# Fitting a nanobody to a hydrophobic site on a glutamine amidotransferase domain

Exposed β-strands pose a double chemical problem: their nonpolar side chains favor burial, while their polar backbone needs hydrogen-bond partners once water is displaced. This site on a glutamine amidotransferase domain-containing protein combines strands rich in leucine and isoleucine with neighboring helices and loops. All structures here were modeled, and every effect on binding is a prediction drawn from them, not a measurement.

Target sequence: MKVDTILVFDFGGQYCHLIARRVRENHVYSEIVPYDTTTEEIVRLKEKFNIKGIILSGGPLEVYAESSPKLDKKILDLGIPILGIS

Starting nanobody: QVQLQESGGGLVQAGGSLRLSCTTSGFTDSLVVISWFRQAPGEEREFVGEIIAILGMTRYADSVKGRFTISRDNAKNTFYLQMNSLKTEDTAVYYCARLKNFSAFTSDESAYDPWGQGTQVTVSS

Structure prediction before any mutation:
């Protein structure tokens, strides 16, 4: 039985904790993960959690860009909604 | 398949209030950002405000801060724009729009798809 979960990618900064708290206040589980979490690691998390979304937090927007070397581009192919917050 | 429909527009006197609704259908994911835009005749579409649904976080254009409030009815998949202390310059067609996947907070209208068809708000003196 898997709980609905929003992953918060931590690109460094103070907002990740606040964002995760806000998700939980809206009755959805939230897990903060390192910014360099790989697609393989997300697939493993999907065995335990129902991953409903990914929030990118704590970095400048160009770090979230498709061309950025810091984001594992295969994450875009998972079909999970992604939102960047600067 | 995702659709947005605005309602609640109309004629109101300056100083009055009006509540617009944005009814959503076909949404299957939890991570939704809804923004309101407006367009007066002969002008470009202008950002009004937005809400990140799962976070309850909102932001507003300077021209409407303190007068307009965005909220959500989780049970009905409906978003609201409460407009108070209306001015004649608030007269416009109001649109709601969904921020595209893999986007960030922005006032750039090209970042939004789909859009509603719009609802007219007319503020008379």
């Amino acid at each position: 039985m898997k709980v609905d979960t929003i992953l918060v990618f931590d690109f460094g900064g103070q907002y990740c904790h606040l964002i995760a708290r806000r998700v939980r206040e809206n009755h959805v589980y939230s897990e903060i993960v390192p910014y360099d979490t790989t697609t393989e690691e997300i697939v493993r998390l999907k065995e335990k959690f129902n991953i409903k979304g990914i929030i990118l937090s704590g970095g400048p927007l160009e770090v979230y860009a498709e061309s950025s070397p810091k984001l594992d581009k295969k994450i875009l192919d998972l079909g999970i909604p992604i939102l960047g917050i600067s | 398949q995702v659709q947005l429909q605005e309602s609640g527009g109309g004629l109101v006197q300056a100083g009055g209030s009006l509540r617009l609704s944005c009814t959503t259908s076909g949404f299957t994911d939890s991570l939704v950002v809804i923004s309101w835009f407006r367009q007066a005749p002969g002008e470009e579409r202008e950002f009004v405000g937005e809400i990140i649904a799962i976070l309850g976080m909102t932001r507003y254009a300077d021209s409407v801060k303190g007068r307009f409030t965005i909220s959500r009815d989780n049970a009905k998949n409906t978003f609201y724009l409460q407009m108070n202390s209306l001015k004649t310059e608030d007269t416009a067609v109001y649109y709601c729009a969904r921020l595209k996947n893999f986007s960030a907070f922005t006032s750039d209208e090209s970042a939004y798809d789909p859009w509603g068809q719009g609802t007219q708000v007319t503020v008379s003196s």

Residues are numbered sequentially along each chain, not by an antibody scheme. The binder initially used all three of its binding loops. CDR1 lay against target Gly53, Ile55, Pro81 and Leu83. CDR2 spanned target Leu83 and Ile85 and the helix bearing Ile19, Arg22, Val23 and Asn26, while CDR3 hydrogen-bonded to target Ile82.

## 1. Ile52→Leu

Predicted affinity was far lower with Ile52→Leu in CDR2 than in the starting design. The isoleucine had rested against target Leu83 and Ile85, but the mutant could not be placed reliably. Leucine has the same size and similar hydrophobicity, with its branch one carbon farther out, which suggests that this contact depended on shape.

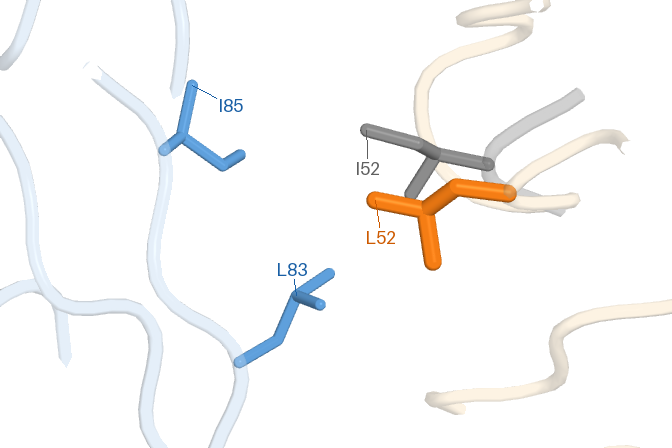
Ile52→Leu, with the old side chain in gray, the new one in orange, and target Leu83 and Ile85 in blue. The close-ups each come from a single predicted structure, whose polar contacts are dashed; the text counts only contacts that most of the models share.

## 2. Asp29→Met/Leu31→Phe/Ile54→Leu

Combining Asp29→Met/Leu31→Phe/Ile54→Leu gave much lower predicted affinity than the start. In CDR1, Asp29 had touched target Pro81, and Leu31 had nestled among target Gly53, Ile55, Pro81 and Leu83. In CDR2, Ile54 had met target Val23 and Asn26. A rigid ring may have crowded the space around position 31, but with no dependable model of the complex and several simultaneous mutations, the cause stayed open.

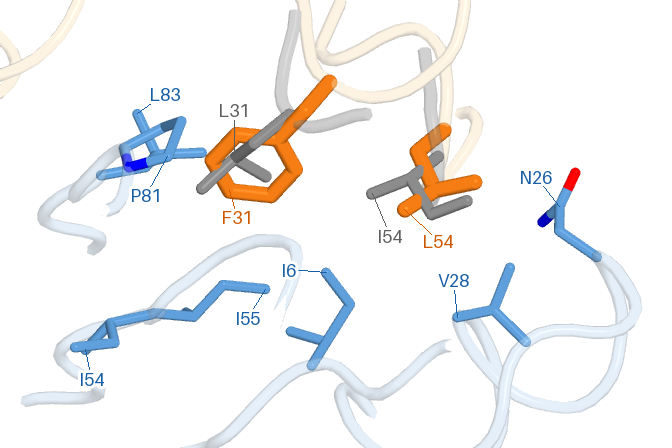
Leu31→Phe/Ile54→Leu, with target residues including Asn26, Ile55, Pro81 and Leu83.

## 3. Val33→Met

Val33→Met in CDR1 lowered predicted affinity, so the start remained the best design so far. The compact valine had leaned on target Leu83, and the methionine candidate had no well-defined binding position. Binder Leu31 and Ile52 shared that same target leucine, so a longer, more flexible chain may have been hard to accommodate beside them.

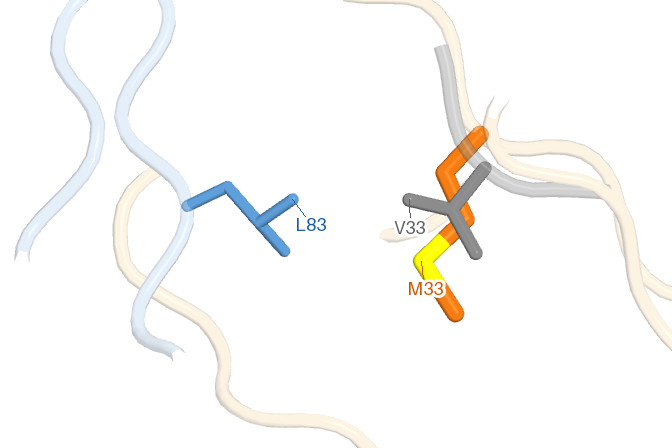
Val33→Met beside target Leu83.

## 4. Ala104→Tyr

With Ala104→Tyr in CDR3, predicted affinity was about the same as at the start. Alanine had touched target Leu61. Tyrosine instead lay against target Tyr64 and Gly84 and hydrogen-bonded to the Tyr64 backbone. A new hydrogen bond need not bring a net gain, since both partners give up bonds to water to make it. The mutation was not kept.

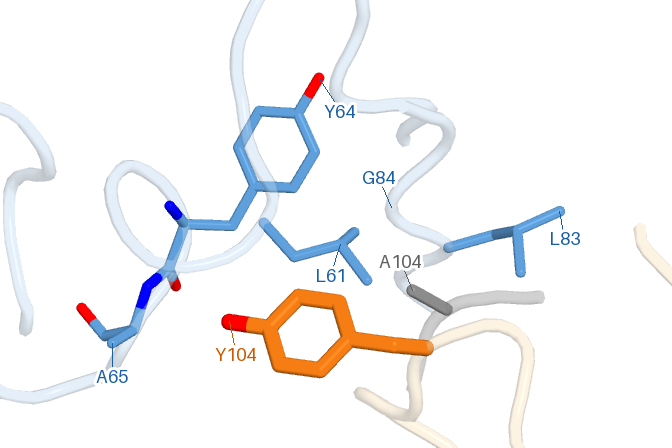
Ala104→Tyr among target Leu61, Tyr64, Ala65, Leu83 and Gly84.

## 5. Leu55→Tyr

The CDR2 mutation Leu55→Tyr left predicted affinity far lower than that of the start. Leucine had contacted Ile19 on the target helix, while its backbone hydrogen-bonded to target Arg22. No trustworthy arrangement emerged for the tyrosine candidate. Its broad ring and polar hydroxyl plausibly made a poor substitute for an aliphatic chain against this helix.

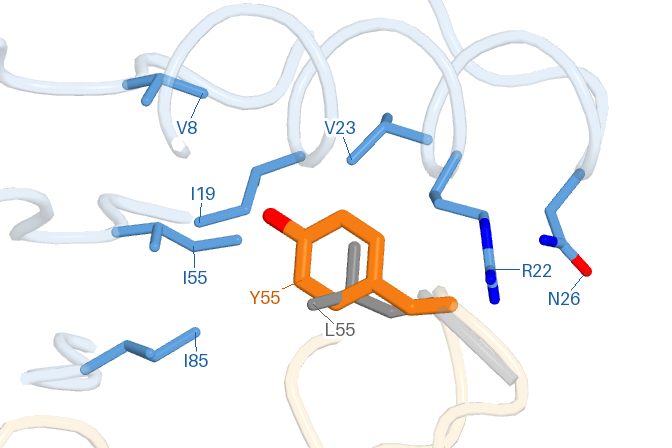
Leu55→Tyr laid onto the earlier design's pose, near target Ile19, Arg22, Val23 and Asn26.

## 6. Leu31→Met/Ile54→Leu/Leu55→Trp

Predicted affinity fell far below the starting level with Leu31→Met/Ile54→Leu/Leu55→Trp. These mutations altered both the CDR1 contact around target Ile55 and Leu83 and the CDR2 contacts along the helix, and the resulting complex was too uncertain to interpret. All the replacements were hydrophobic, so nonpolar character alone appeared insufficient. Tryptophan's bulk was one possible cause, though it was not tested alone.

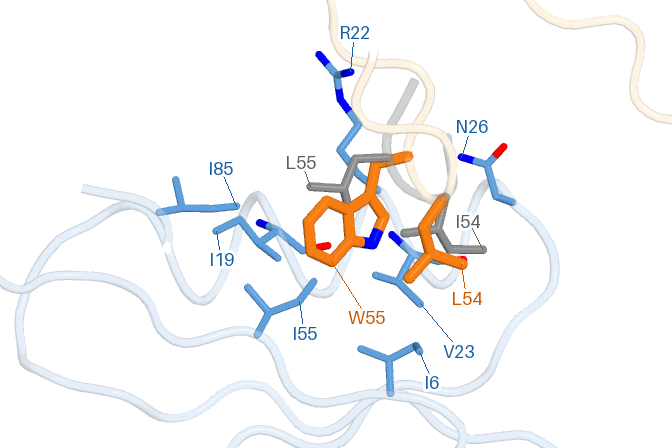
Ile54→Leu/Leu55→Trp superimposed on the earlier design's pose, with target Ile19, Arg22, Val23 and Asn26.

## 7. Ile54→Phe

On its own, Ile54→Phe gave lower predicted affinity than the start. Binder Ile54 had fitted against target Val23 and Asn26, with a hydrogen bond from its backbone to Asn26. The mutant's placement was unresolved. Isoleucine branches next to the backbone, and that compact shape may have matched the helix surface better than a flat ring.

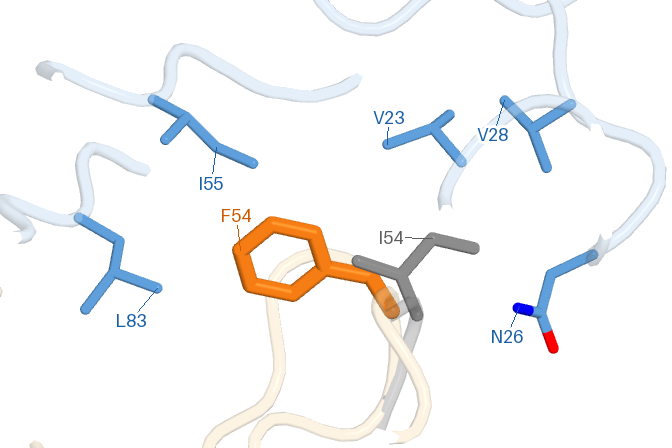
Ile54→Phe laid onto the earlier design's pose, near target Val23, Asn26 and Val28.

## 8. Asp29→Tyr/Val33→Tyr/Leu55→His

The candidate carrying Asp29→Tyr/Val33→Tyr/Leu55→His had far lower predicted affinity, and the starting design was retained. The original residues had met target Pro81, Leu83 and Ile19, respectively, but the contacts of their replacements could not be assigned. Histidine put a polar ring where leucine had faced a hydrocarbon side chain. That echoed candidate 5, although either tyrosine could also have contributed.

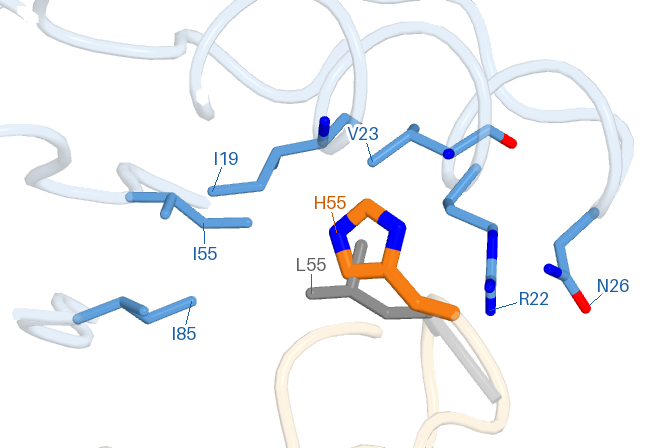
Leu55→His overlaid on the earlier design's pose, with target Ile19, Arg22, Val23 and Asn26.

## 9. Ser30→Ile

Predicted affinity was higher with Ser30→Ile in CDR1, and this candidate became the best design so far. Serine had only grazed target Lys52, whereas isoleucine settled against both Asp4 and Lys52. Charged residues carry methylene groups that can support nonpolar packing, which may explain the benefit of the larger side chain. The gain came despite the loss of the backbone hydrogen bond between binder Phe102 and target Ile82.

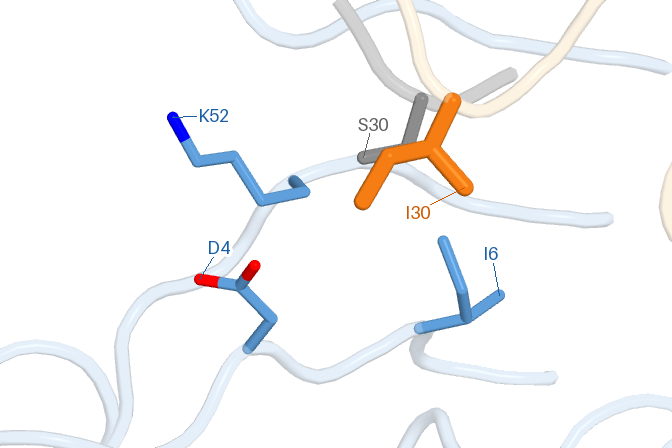
Ser30→Ile beside target Asp4, Ile6 and Lys52.

## 10. Leu31→His/Ile54→Val/Leu99→Asn

Added to the Ile30 design, Leu31→His/Ile54→Val/Leu99→Asn made predicted affinity much lower. Binder Leu31 had contacted target Ile55, Pro81 and Leu83, and binder Ile54 had reached target Val23, Asn26 and Val28. Leu99 in CDR3 had merely brushed target Leu83. The candidate lacked a convincing bound structure. Making two side chains polar and shortening a third probably eroded hydrophobic packing, but their effects could not be separated.

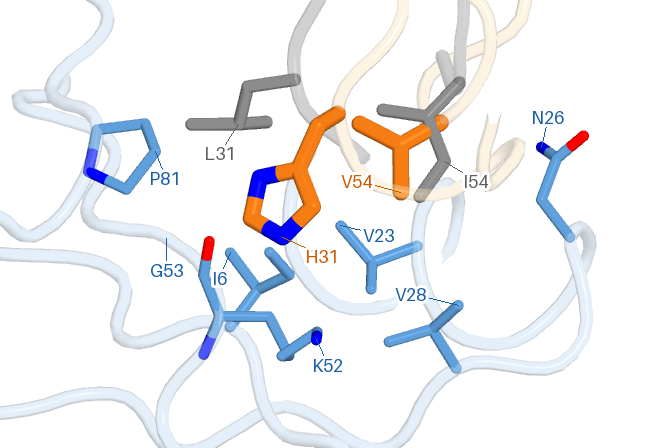
Leu31→His/Ile54→Val, with target residues including Val23, Asn26, Val28 and Pro81.

## 11. Ala104→Gly

Ala104→Gly left predicted affinity essentially unchanged and was not carried forward. In the Ile30 design, alanine had touched target Leu83 and shared a backbone hydrogen bond with target Gly84. Glycine made no lasting contact, while binder Ile30 gained one with target Ile6. Together with the tyrosine result, this suggested that little depended on the side chain at position 104.

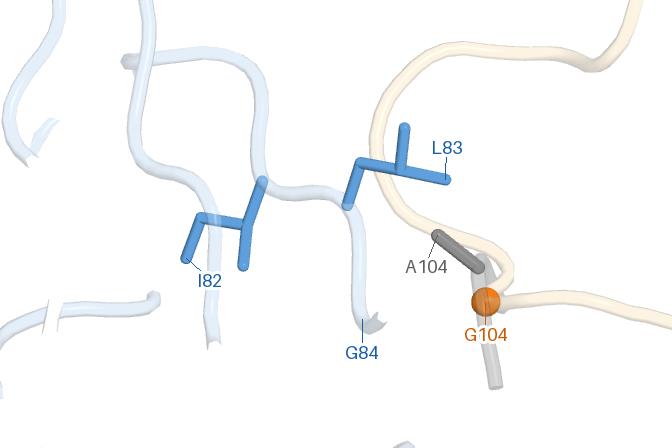
Ala104→Gly near target Ile82, Leu83 and Gly84.

## 12. Asp29→Asn/Ile30→Thr/Val33→Thr

Relative to the Ile30 design, predicted affinity was far lower for Asp29→Asn/Ile30→Thr/Val33→Thr. Binder Asp29 had only skimmed target Pro81, but Ile30 had rested on target Asp4 and Lys52, and Val33 on target Leu83. Where the mutant would sit was unclear. Threonine keeps the β-branch of isoleucine and valine while introducing a hydroxyl, so added polarity at these packing positions was a reasonable, if unproven, explanation.

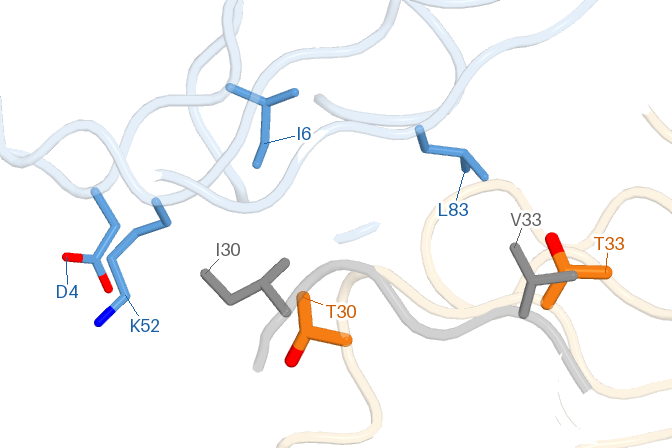
Ile30→Thr/Val33→Thr with target Asp4, Ile6, Lys52 and Leu83.

## 13. Phe102→Leu/Ser103→Val/Phe105→Leu

The CDR3 mutations Phe102→Leu/Ser103→Val/Phe105→Leu gave higher predicted affinity and joined Ile30 in the best design so far. Position 102 traded a glancing contact with target Leu76 for equally light ones with Pro81 and Ile82. Ser103 had had no regular partner, but Val103 formed backbone-to-backbone hydrogen bonds with target Ile82 and Gly84. Leu105 lay on target Leu83, whereas Phe105 had met Leu61, Tyr64 and Gly84.

Elsewhere, binder Leu55 gained contact with target Ile55, and binder Ile54 lost target Val28. Valine favors an extended backbone and may have helped the loop pair with the target strand, but the credit belonged to the three mutations together.

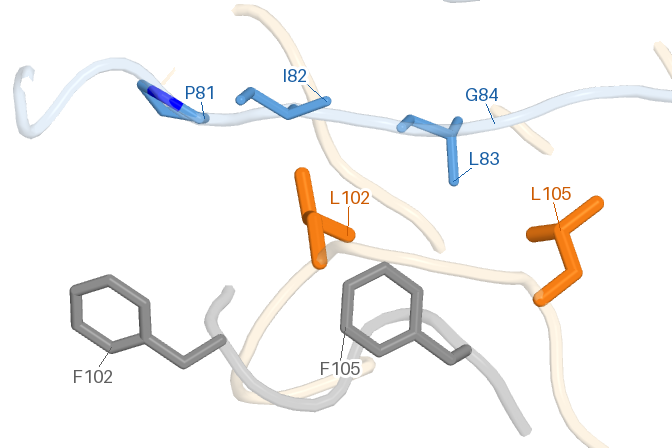
Phe102→Leu/Phe105→Leu, with the old binder laid onto the new pose beside target Pro81, Ile82, Leu83 and Gly84.

## 14. Ile54→Tyr

Ile54→Tyr brought predicted affinity far below that of candidate 13. Tyrosine preserved both the backbone hydrogen bond and the packing with target Asn26, but it touched target Val28 in place of Val23. As phenylalanine had also fared poorly here, the isoleucine's fit against Val23 seemed to supply something that neither ring could replace.

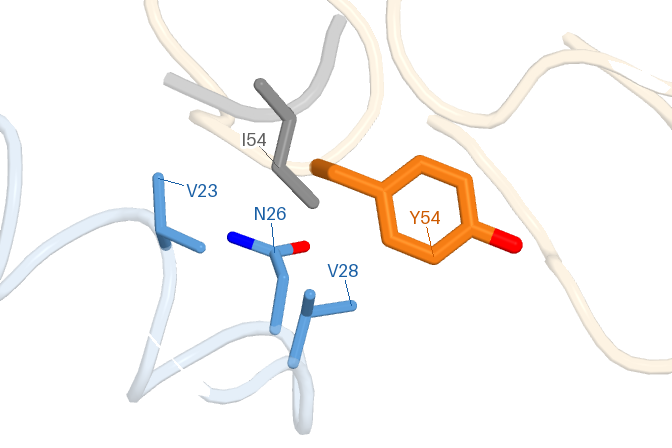
Ile54→Tyr beside target Val23, Asn26 and Val28.

## 15. Leu31→Ile/Val33→Tyr/Leu105→Phe

For Leu31→Ile/Val33→Tyr/Leu105→Phe, predicted affinity was much lower than for candidate 13. Position 31 kept target Leu83 but exchanged Ile55 and Pro81 for Ile6 and Gly53, and binder Tyr33 still contacted Leu83. The restored Phe105 left Leu83 and only brushed target Leu61, Ile85 and Ser86. Binder Val103 also lost its backbone hydrogen bond to target Ile82, so the combination may have loosened CDR3's pairing with the strand.

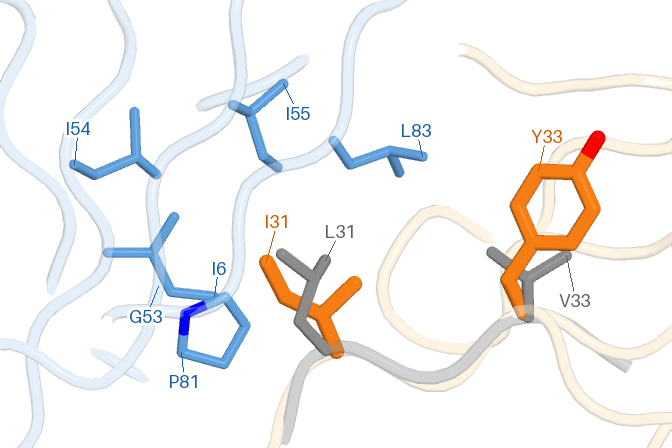
Leu31→Ile/Val33→Tyr, with target residues including Ile6, Gly53, Ile55, Pro81 and Leu83.

## 16. Ile30→His/Ile54→Phe

Predicted affinity dropped sharply with Ile30→His/Ile54→Phe, leaving candidate 13 in place. There, binder Ile30 had reached target Asp4, Ile6, Val28 and Lys52, of which histidine retained only Lys52. Phe54, like the earlier tyrosine, kept its interactions with target Asn26 but swapped Val23 for Val28. Binder Leu55 also lost target Ile19. Poorer nonpolar packing in both CDR1 and CDR2 was the likely cost.

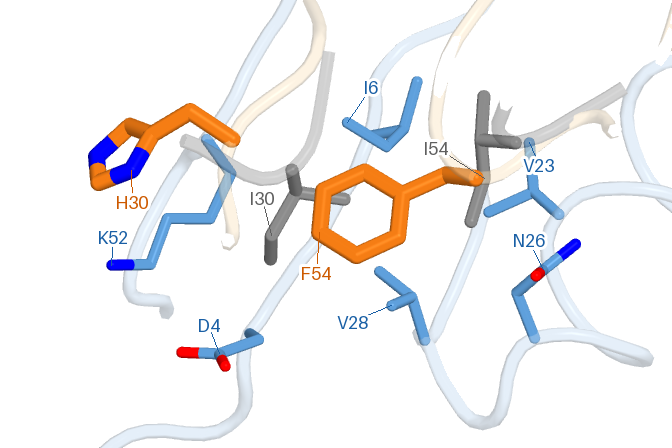
Ile30→His/Ile54→Phe among target Asp4, Ile6, Val23, Asn26, Val28 and Lys52.

## 17. Val33→Ala

The Val33→Ala candidate had lower predicted affinity than candidate 13 and was set aside. Alanine no longer held contact with target Leu83, and binder Ile52 lost target Ile85. Gains elsewhere did not compensate: binder Asp29 met target Pro81, Val103 leaned on target Ile82, and Leu102 made a backbone hydrogen bond with target Gly84. With methionine also unfavorable, position 33 appeared to suit an intermediate size.

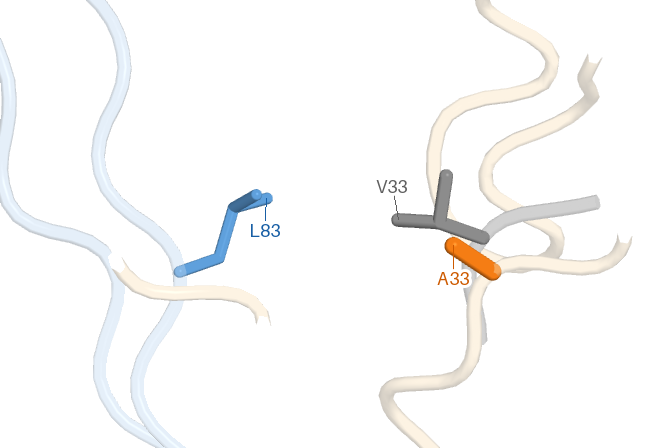
Val33→Ala beside target Leu83.

## 18. Ala104→Asp/Glu109→Pro

With Ala104→Asp/Glu109→Pro in CDR3, predicted affinity was higher than for candidate 13, and both mutations were kept. Alanine had lightly touched target Leu83 and Gly84, whereas aspartate had no persistent partner. Position 109 had none before or after, so direct contacts did not explain the gain. Nearby, binder Leu102 gained a backbone hydrogen bond with target Gly84, and Val103 added packing against target Ile82. Proline restricts backbone motion, and the pair may have favored a suitable loop shape, though neither mutation was tested alone.

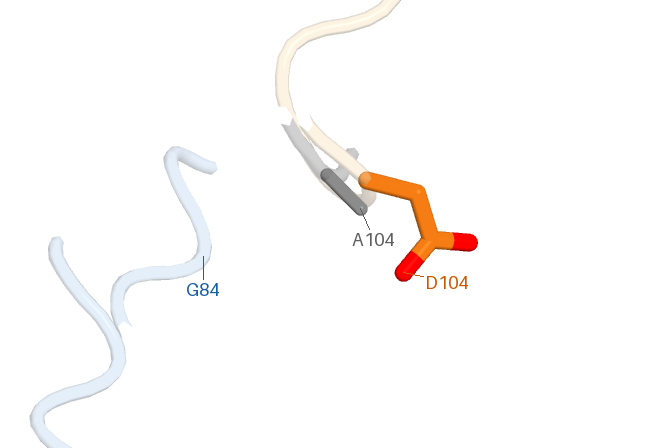
Ala104→Asp near target Gly84.

## What this target wants from a binder

Candidate 18 was the best overall, with far higher predicted affinity than the start and a confidently modeled interface. It carried Ser30→Ile/Phe102→Leu/Ser103→Val/Ala104→Asp/Phe105→Leu/Glu109→Pro.

Final nanobody: QVQLQESGGGLVQAGGSLRLSCTTSGFTDILVVISWFRQAPGEEREFVGEIIAILGMTRYADSVKGRFTISRDNAKNTFYLQMNSLKTEDTAVYYCARLKNLVDLTSDPSAYDPWGQGTQVTVSS

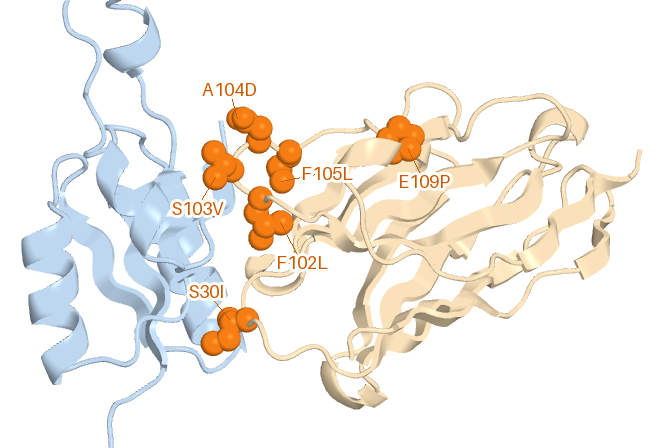
The final complex, with the target in pale blue, the binder in pale orange, and side chains that differ from the start as orange spheres.

The predictions favor branched aliphatic side chains of closely matched size. In CDR1, these are Ile30 against target Asp4, Ile6, Val28 and Lys52, Leu31 against target Ile6, Gly53 and Ile55, and a compact Val33, although that valine was not among the final direct contacts. In CDR2, they are Ile52 on target Leu83 and Ile85, Ile54 on target Val23 and Asn26, and Leu55 on target Ile19. Binder Met57 adds cover over target Ile85, while the binder's Ile54 backbone and framework Asn74 hydrogen-bond to target Asn26.

In CDR3, the models favor backbone pairing of Leu102 and Val103 with target Gly84 and Ile82, with Leu102 and Leu105 covering target Leu83. Position 104 appears tolerant. The predictions argue against aromatic rings at binder positions 54 and 55, leucine at 52, and a longer or shorter side chain at 33. Less firmly, because the evidence came from combined mutations, they also disfavor polar replacements at the CDR1 packing positions.